# Side-chain swaps in a minibinder against an autophagy-related protein

Target, an autophagy-related protein from a viral metagenome: MASIPTGNYRKNVPFDERKLKASLILKQHSDRIPVVVECSEQLQSMHPLKKNKFIVPFELTLAQFIFVIRKHMKLDPSYAIFIFINNKLHPTTAIMGDLYAGQKDEDGFMYLDVFQESTFGTKMNLNK

Starting minibinder, 81 residues: QSPSIINMEDYKMTEKEFREFLKEAAELIKEEKELAKKGKKGAKRRKEVRRQIRAALEILKEDAKNNPEKRRLLKEFLAAQ

The predicted pose of the binder on its target:
């Protein structure tokens, strides 16, 4: 848990409620998958993602989904973010539906953990 | 990027979907009552069904939050149970 961003959905919503919600989404949107984006505490405080739960087309690439996340967070193009699913990096060419099939949680959501690469300025200023 | 990505926070059930989900909640409540008749033999499943009922009601309540017609439907549903 120490390497996971602030995970409000899994922490604050009971498993049975999450599972039922995911099943409803899959029933109502057969061509989409349910995704939760969990940003690190630092990233969320600097660039908040207020609406962090998505119903995503199966055929979307991870790269295309990252572009959407970056727009919602209003990130400058020079900002690097890293996306982990089950503590692993995945190719940005991967299809979201394929990732879902292999990486979904037991509750039926796929969780993306997002970390911001701190600028060298913040760390180097403290150490210089 | 295609505008077909939906924020789950903005998605609301149609009235038809809401009514169908109410029927599913009613089936869970019916199951809970039947399991109560089985006493200890049904106790484990009854506890699971109770969690599922709570989950369903929370989903219904949130979906209905800013919709007066859905709130009325949910109130009538609960009164009938």

The site had two parts. The binder's N-terminal loop ran along a target strand, making backbone hydrogen bonds to target Lys53 and Ile55 amid hydrophobic and basic side chains. Two binder helices lay against the target helix spanning Asp16 to Gln28. All structures and outcomes here are model predictions, untested by experiment. Each design was built from, and compared with, the best so far, called the reference.

## Design 1: Glu9Pro

Binder Glu9 lay against target Lys51 and Lys53, formed a salt bridge with Lys53 and hydrogen-bonded to the backbone of Asn52 and Lys53. Introduced into this binder, Glu9Pro was a large setback for predicted binding. No reliable pose emerged. Proline cannot make those polar bonds, and its ring may have distorted the loop.

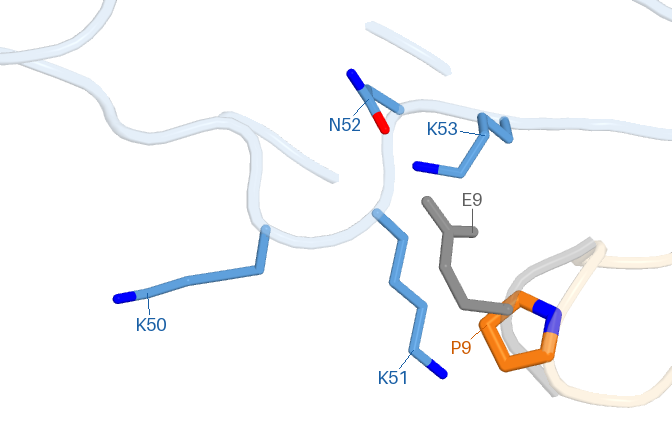
Glu9Pro near target Lys51, Asn52 and Lys53, with the old side chain gray, the new one orange and target residues blue. Each close-up shows one of several predicted models, with close polar atoms joined by dashes; the text goes by what most predictions agree on, which may be fewer bonds.

## Design 2: Glu9Gly/Asp10Glu

Binder Glu9 and Asp10 had paired with target Lys53 and Lys51, respectively. Glu9Gly/Asp10Glu yielded a binder predicted to grip far less firmly than the reference. Its placement was uncertain. Glycine may have loosened the loop, though the swaps could not be separated.

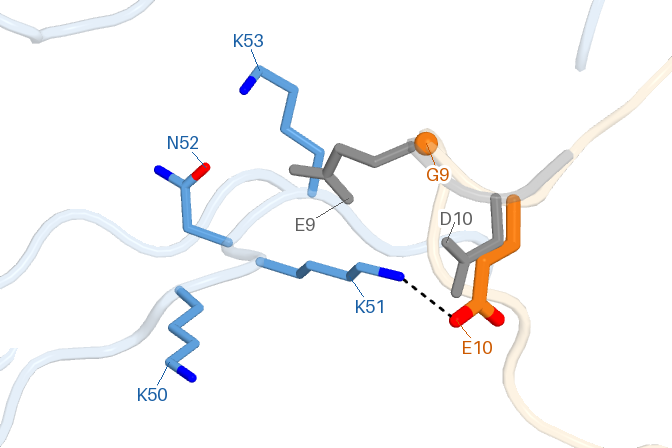
Glu9Gly/Asp10Glu beside target Lys50, Lys51, Asn52 and Lys53.

## Design 3: Tyr11Leu

Tyr11, in the binder loop, hydrogen-bonded to target Gln28 and rested against Gln28, His29 and Ile55. The Tyr11Leu variant was expected to bind far less avidly than the reference. It had no dependable pose, perhaps because leucine lacks both the reach and the polar tip of tyrosine.

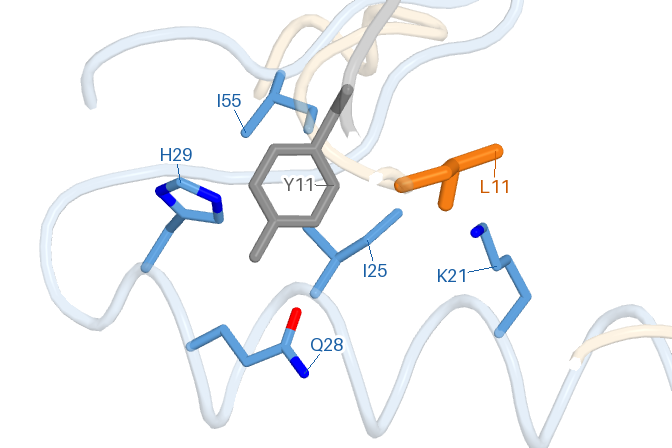
Tyr11Leu, overlaid on the reference pose, near target Gln28, His29 and Ile55.

## Design 4: Asp10Gln/Tyr11Gln

Binder Asp10 had bridged to target Lys51, while Tyr11 met target Gln28, His29 and Ile55. In the model, the Asp10Gln/Tyr11Gln variant engaged the target less strongly than the reference did. Gln10 made no lasting contact, and binder Glu9 lost its bonds to the target backbone. Gln11 still touched Ile55 and hydrogen-bonded to His29, so its polar end may have partly stood in for tyrosine.

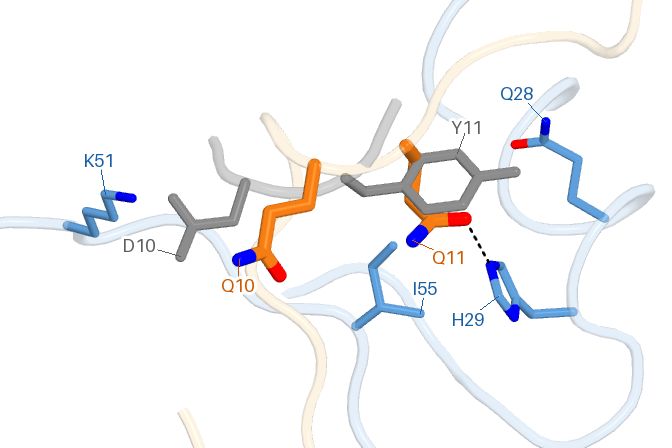
Asp10Gln/Tyr11Gln with target Gln28, His29, Lys51 and Ile55.

## Design 5: Ser2Asp/Ser4Gly

Near the binder's N-terminus, Ser2 had no stable partner, and Ser4 bonded through its backbone to target Arg32. Ser2Asp/Ser4Gly was an improvement for predicted binding, and both swaps entered the reference. Asp2 formed a salt bridge with target Lys71 and a hydrogen bond with His72, while Gly4 kept the backbone bond. The new charge pair was a plausible cause, although glycine may also have helped.

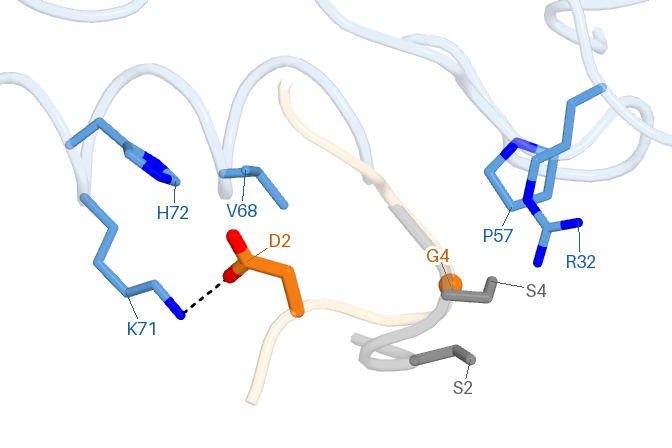
Ser2Asp/Ser4Gly with target Arg32, Lys71 and His72.

## Design 6: Asp10Gln/Ile59Asn

Binder Asp10 had paired with target Lys51, and Ile59, in the second binder helix, nestled among target Glu17, Leu20, Lys21 and Leu24. Asp10Gln/Ile59Asn yielded a binder with a much weaker computed grip than the reference. Gln10 lost the salt bridge, and Asn59 reached only Leu24. A short polar amide probably suited this largely nonpolar patch poorly, but either swap could have contributed.

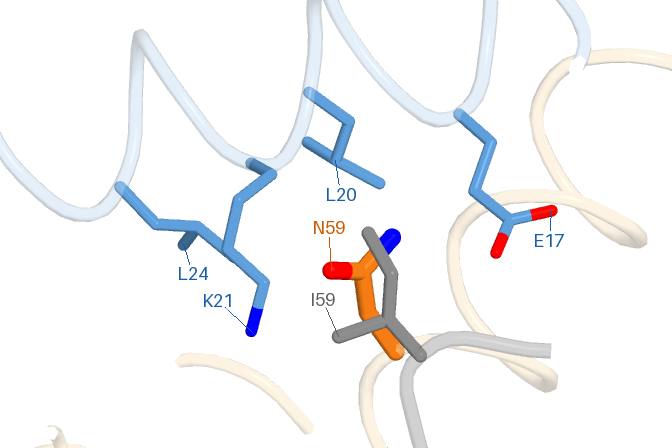
Ile59Asn facing target Glu17, Leu20, Lys21 and Leu24.

## Design 7: Tyr11Phe

This swap removed only the hydroxyl of binder Tyr11, which had hydrogen-bonded to target Gln28 while the residue lay against His29 and Ile55. The variant was predicted to bind far less avidly than the reference. No trustworthy pose was found. The ring alone seemed insufficient, suggesting that a polar tip mattered here.

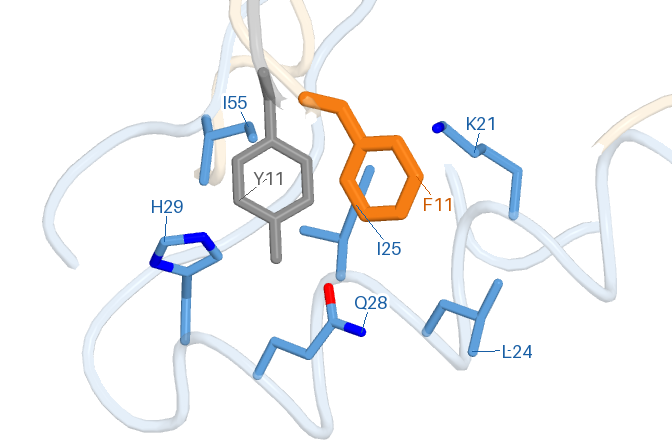
Tyr11Phe, overlaid on the reference pose, near target Ile25, Gln28, His29 and Ile55.

## Design 8: Glu9Ser

Binder Glu9 had reached both the charge of target Lys53 and the nearby backbone. As modelled, the Glu9Ser variant engaged the target far less strongly than the reference did. Its pose was unresolved, leaving no contacts to explain the loss. In this version of the loop, glutamate may have been helping to hold the chain in place.

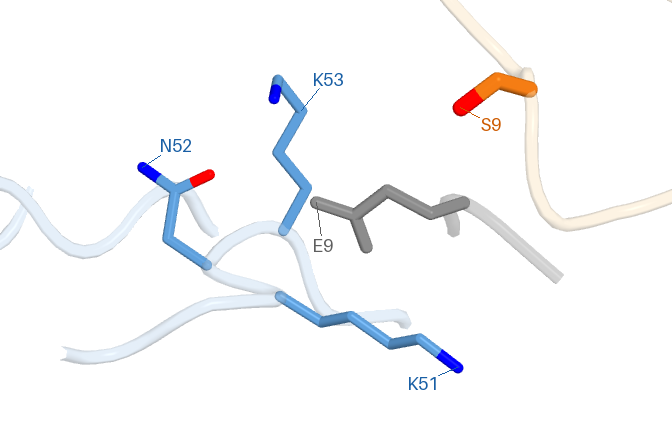
Glu9Ser, overlaid on the reference pose, beside target Lys51, Asn52 and Lys53.

## Design 9: Glu58Arg

Glu58, in the second binder helix, only grazed target Glu17. Glu58Arg was a roughly neutral change for predicted binding and was not kept. Arg58 leaned on that glutamate and formed a salt bridge with it. The costs of shedding water and ordering a flexible arginine may have cancelled the attraction.

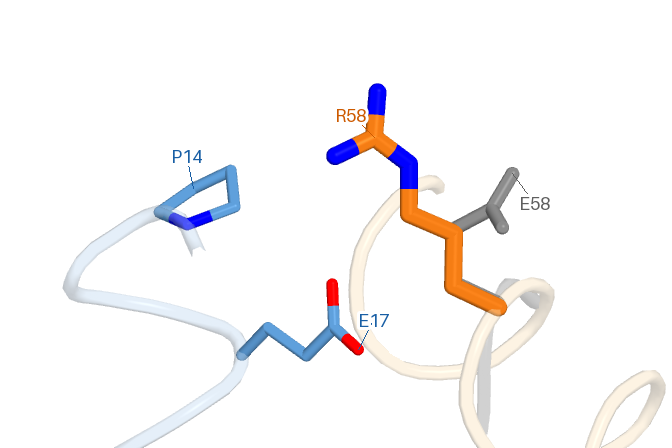
Glu58Arg near target Pro14 and Glu17.

## Design 10: Glu9Met/Glu17Gln

Binder Glu9 had paired with target Lys53, and the binder's own Glu17, in its first helix, touched target Gln28. Glu9Met/Glu17Gln yielded a binder expected to grip far less firmly than the reference. It could not be placed reliably. Removing two acids near a basic surface may have hurt, with each swap's share unknown.

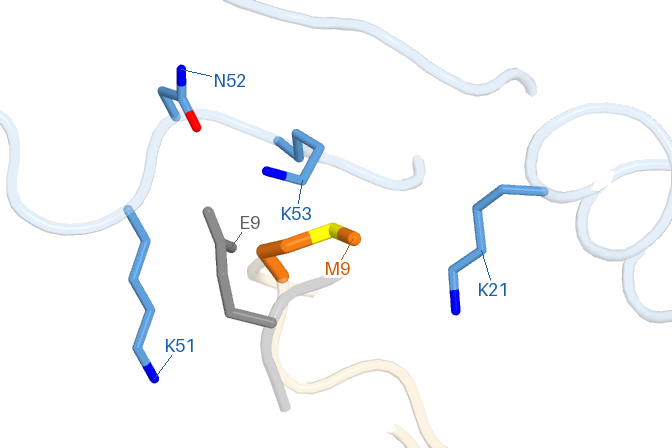
Glu9Met with target Lys21, Lys51, Asn52 and Lys53.

## Design 11: Ile6Tyr/Asp10Tyr

Binder Ile6 lay against target Arg32 and Ile55, sharing a backbone hydrogen bond with the latter, and Asp10 paired with target Lys51. The Ile6Tyr/Asp10Tyr variant was predicted to bind far less avidly than the reference. Tyr6 kept the old contacts and added target His29, while Tyr10 touched Lys51 without a salt bridge. Binder Pro3 left target Leu60 and Glu9 lost its bonds to the target backbone, suggesting that the added bulk shifted the loop.

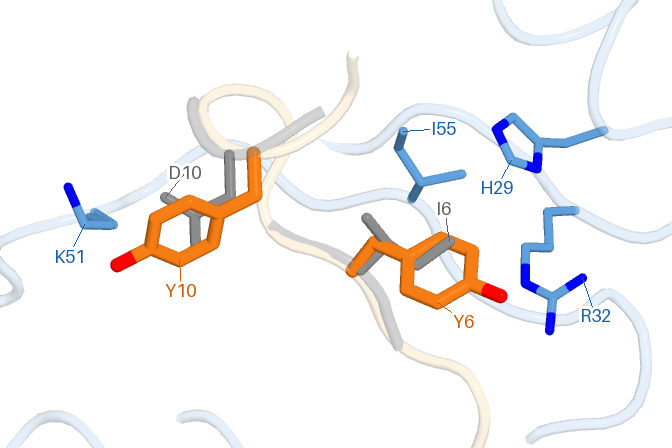
Ile6Tyr/Asp10Tyr with target His29, Arg32, Lys51 and Ile55.

## Design 12: Gly4Val

Binder Gly4 held target Arg32 through a backbone hydrogen bond. In the prediction, the Gly4Val variant engaged the target far less strongly than the reference did. No convincing pose remained. Serine and glycine had both fitted here, so branched valine may have crowded the site or restricted the backbone.

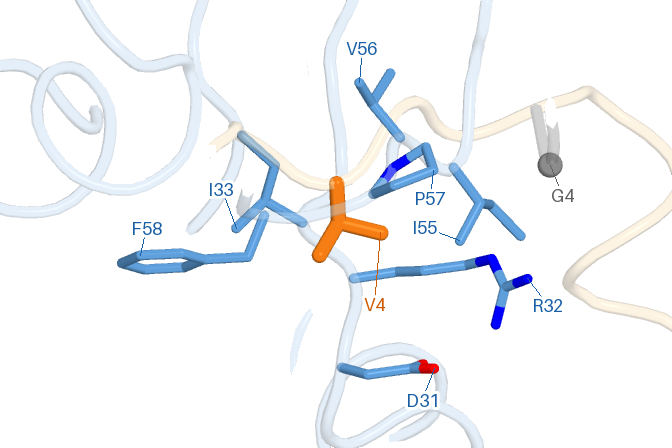
Gly4Val, overlaid on the reference pose, near target Arg32, Ile55 and Pro57.

## Design 13: Glu9Asp/Asp10Glu

This pair exchanged the lengths of the binder acids facing target Lys53 and Lys51. Glu9Asp/Asp10Glu was a setback for predicted binding. Both salt bridges survived, but the close packing against the lysines and position 9's bonds to the target backbone did not. Side-chain geometry apparently mattered as well as charge.

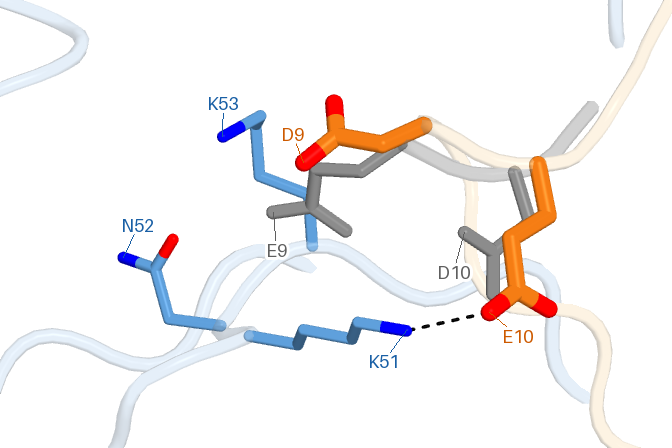
Glu9Asp/Asp10Glu beside target Lys51, Asn52 and Lys53.

## Design 14: Met8Phe/Ile59Gln

Binder Met8 sat in a pocket of target Lys21, Ile25, Lys53 and Phe109, while Ile59 covered target Glu17, Leu20, Lys21 and Leu24. Met8Phe/Ile59Gln yielded a binder modelled to grip far less firmly than the reference. Phe8 added target Phe54 and Ile55, but binder Tyr11 lost Ile55, and Gln59 lost target Glu17 and Leu20. Crowding by the ring, polarity at position 59, or both could have been responsible.

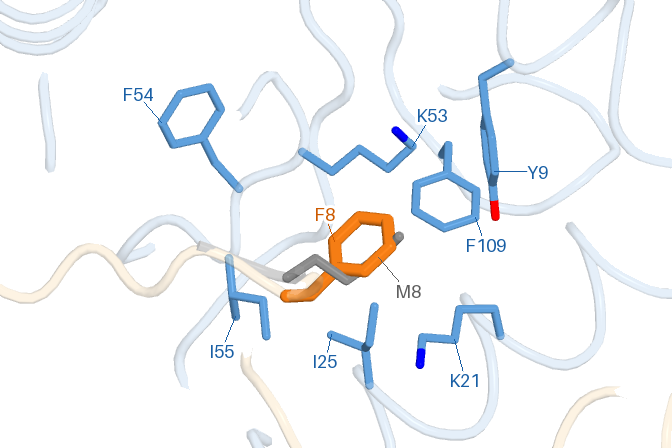
Met8Phe among target Lys21, Ile25, Lys53, Phe54, Ile55 and Phe109.

## Design 15: Asp2Lys

Binder Asp2 had bonded to target Lys71 and His72. The Asp2Lys variant was expected to bind less avidly than the reference. Lys2 found no steady partner, consistent with a positive charge facing a basic patch. Since Gly4 was unchanged, this supported a role for the charge at position 2.

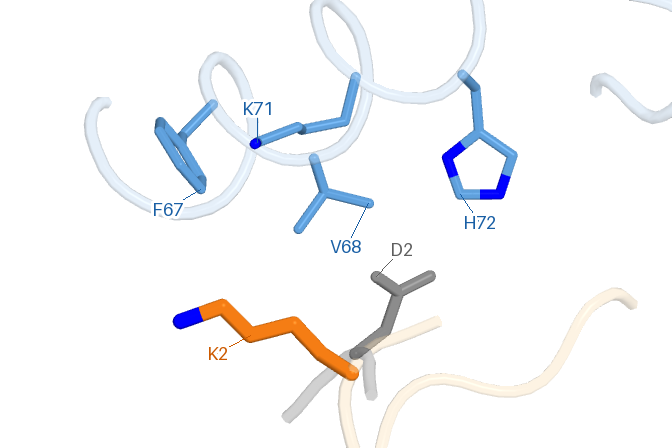
Asp2Lys near target Val68, Lys71 and His72.

## Design 16: Met8Gln

Binder Met8 filled the pocket by target Ile25 and Phe109, with its backbone bonded to that of Lys53. In the model, the Met8Gln variant engaged the target far less strongly than the reference did. The binder took a different pose, in which Gln8 had no persistent contact. Glutamine is close to methionine in size, so the pocket probably required a nonpolar occupant.

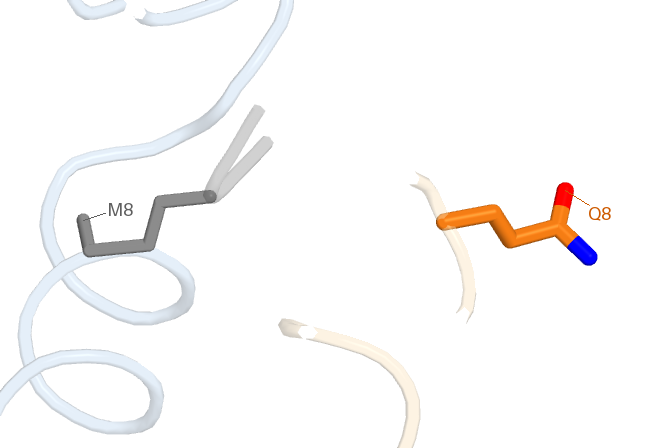
Met8Gln, with the old binder laid onto the new pose and no target residue near enough to draw.

## Design 17: Glu24Lys

Glu24, in the first binder helix, formed a salt bridge with target Lys27. Introduced into this binder, Glu24Lys was a setback for computed binding. Lys24 made no stable contact. Binder Glu58 settled against target Glu17, but Tyr11 lost target Ile55 and Ile59 lost target Leu24. Repulsion between the lysines may have nudged the helices out of place.

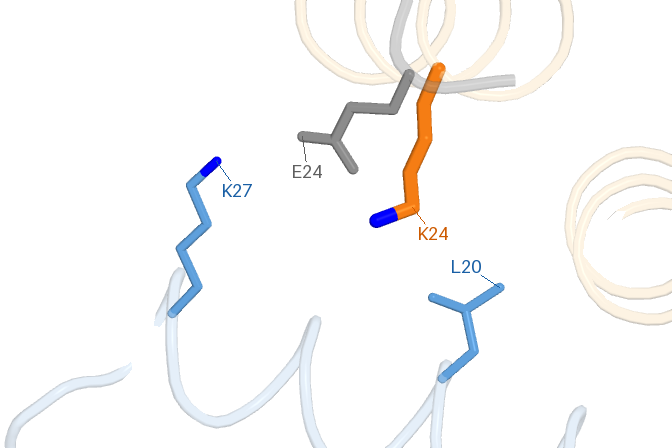
Glu24Lys near target Leu20 and Lys27.

## Design 18: Phe21Leu

Phe21, also in the first binder helix, rested on target Leu20 and Leu24. Phe21Leu yielded a binder predicted to grip more firmly, and it became the reference. Leu21 only brushed those leucines, binder Glu58 moved against target Glu17, and binder Glu24 lost its bridge to Lys27. These contacts did not readily explain the gain, though a smaller side chain may have let the helices sit more comfortably.

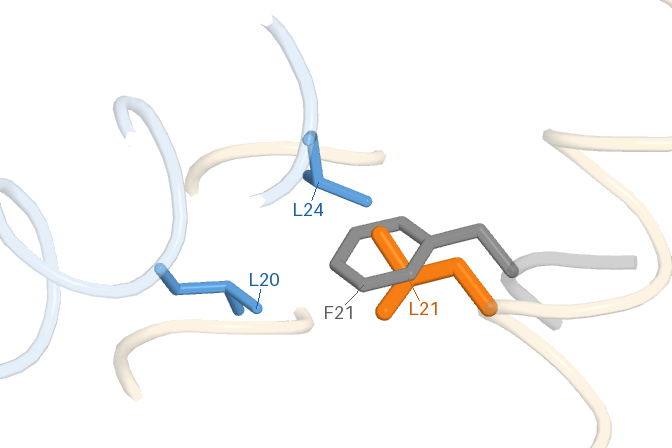
Phe21Leu facing target Leu20 and Leu24.

## Design 19: Asn7Phe/Glu9Ser

In the new reference, binder Asn7 and Glu9 each simply leaned on target Lys51. The Asn7Phe/Glu9Ser variant was predicted to bind more avidly than that reference, and both swaps were kept. Phe7 lay against target Lys51 and Phe54, while Ser9 scarcely reached Lys51. Binder Asp2 added packing against target His72, and Tyr11 left target His29.

Glu9Ser alone had fared very poorly, so the new aromatic contact may have made the glutamate dispensable. However, this background also carried Leu21, and Glu9 had already lost its polar bonds, so Phe7 could not be given sole credit.

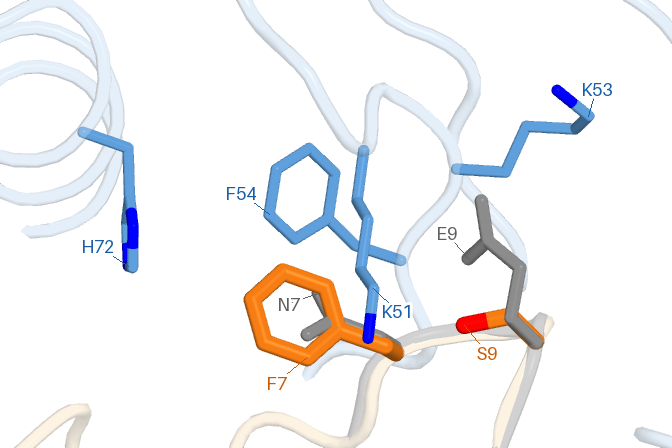
Asn7Phe/Glu9Ser with target Lys51, Lys53, Phe54 and His72.

## The resulting binder: Ser2Asp/Ser4Gly/Asn7Phe/Glu9Ser/Phe21Leu

Design 19 was the best overall, with a confidently modelled interface and far better predicted binding than the start.

Final sequence: QDPGIIFMSDYKMTEKEFRELLKEAAELIKEEKELAKKGKKGAKRRKEVRRQIRAALEILKEDAKNNPEKRRLLKEFLAAQ

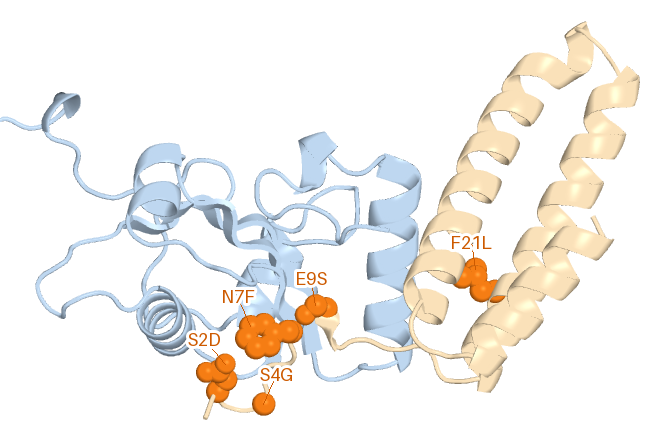
The whole final complex, with the target pale blue, the binder pale orange and side chains that differ from the start as orange spheres.

## What this target wants from a binder

The predictions favored a loop held to the target strand by the backbones of binder Ile6 and Met8, with hydrophobic side chains along it. Binder Ile5 covered target Phe54, Leu60, Phe65 and Val68, Phe7 met Lys51 and Phe54, and Met8 filled the pocket by Ile25 and Phe109. They also favored an acid at binder position 2 facing target Lys71, a small residue at 4, and tyrosine at 11. No tested replacement matched that tyrosine, although its hydrogen bond to Gln28 was absent from the final model.

On the binder helices, the favored residues were leucine at 21 and nonpolar Ile59 against target Leu20 and Leu24. Keeping Ile59 and Asp10 looked prudent, though both were changed only in pairs. The value of glutamate at binder position 9 appeared to depend on its surroundings.

The predictions argued against lysine at binder positions 2 and 24, valine at 4, a polar residue at 8, and a purely nonpolar one at 11. Extra contacts alone were a poor guide: a new salt bridge at position 58 brought no clear predicted gain, whereas a smaller side chain at 21 did.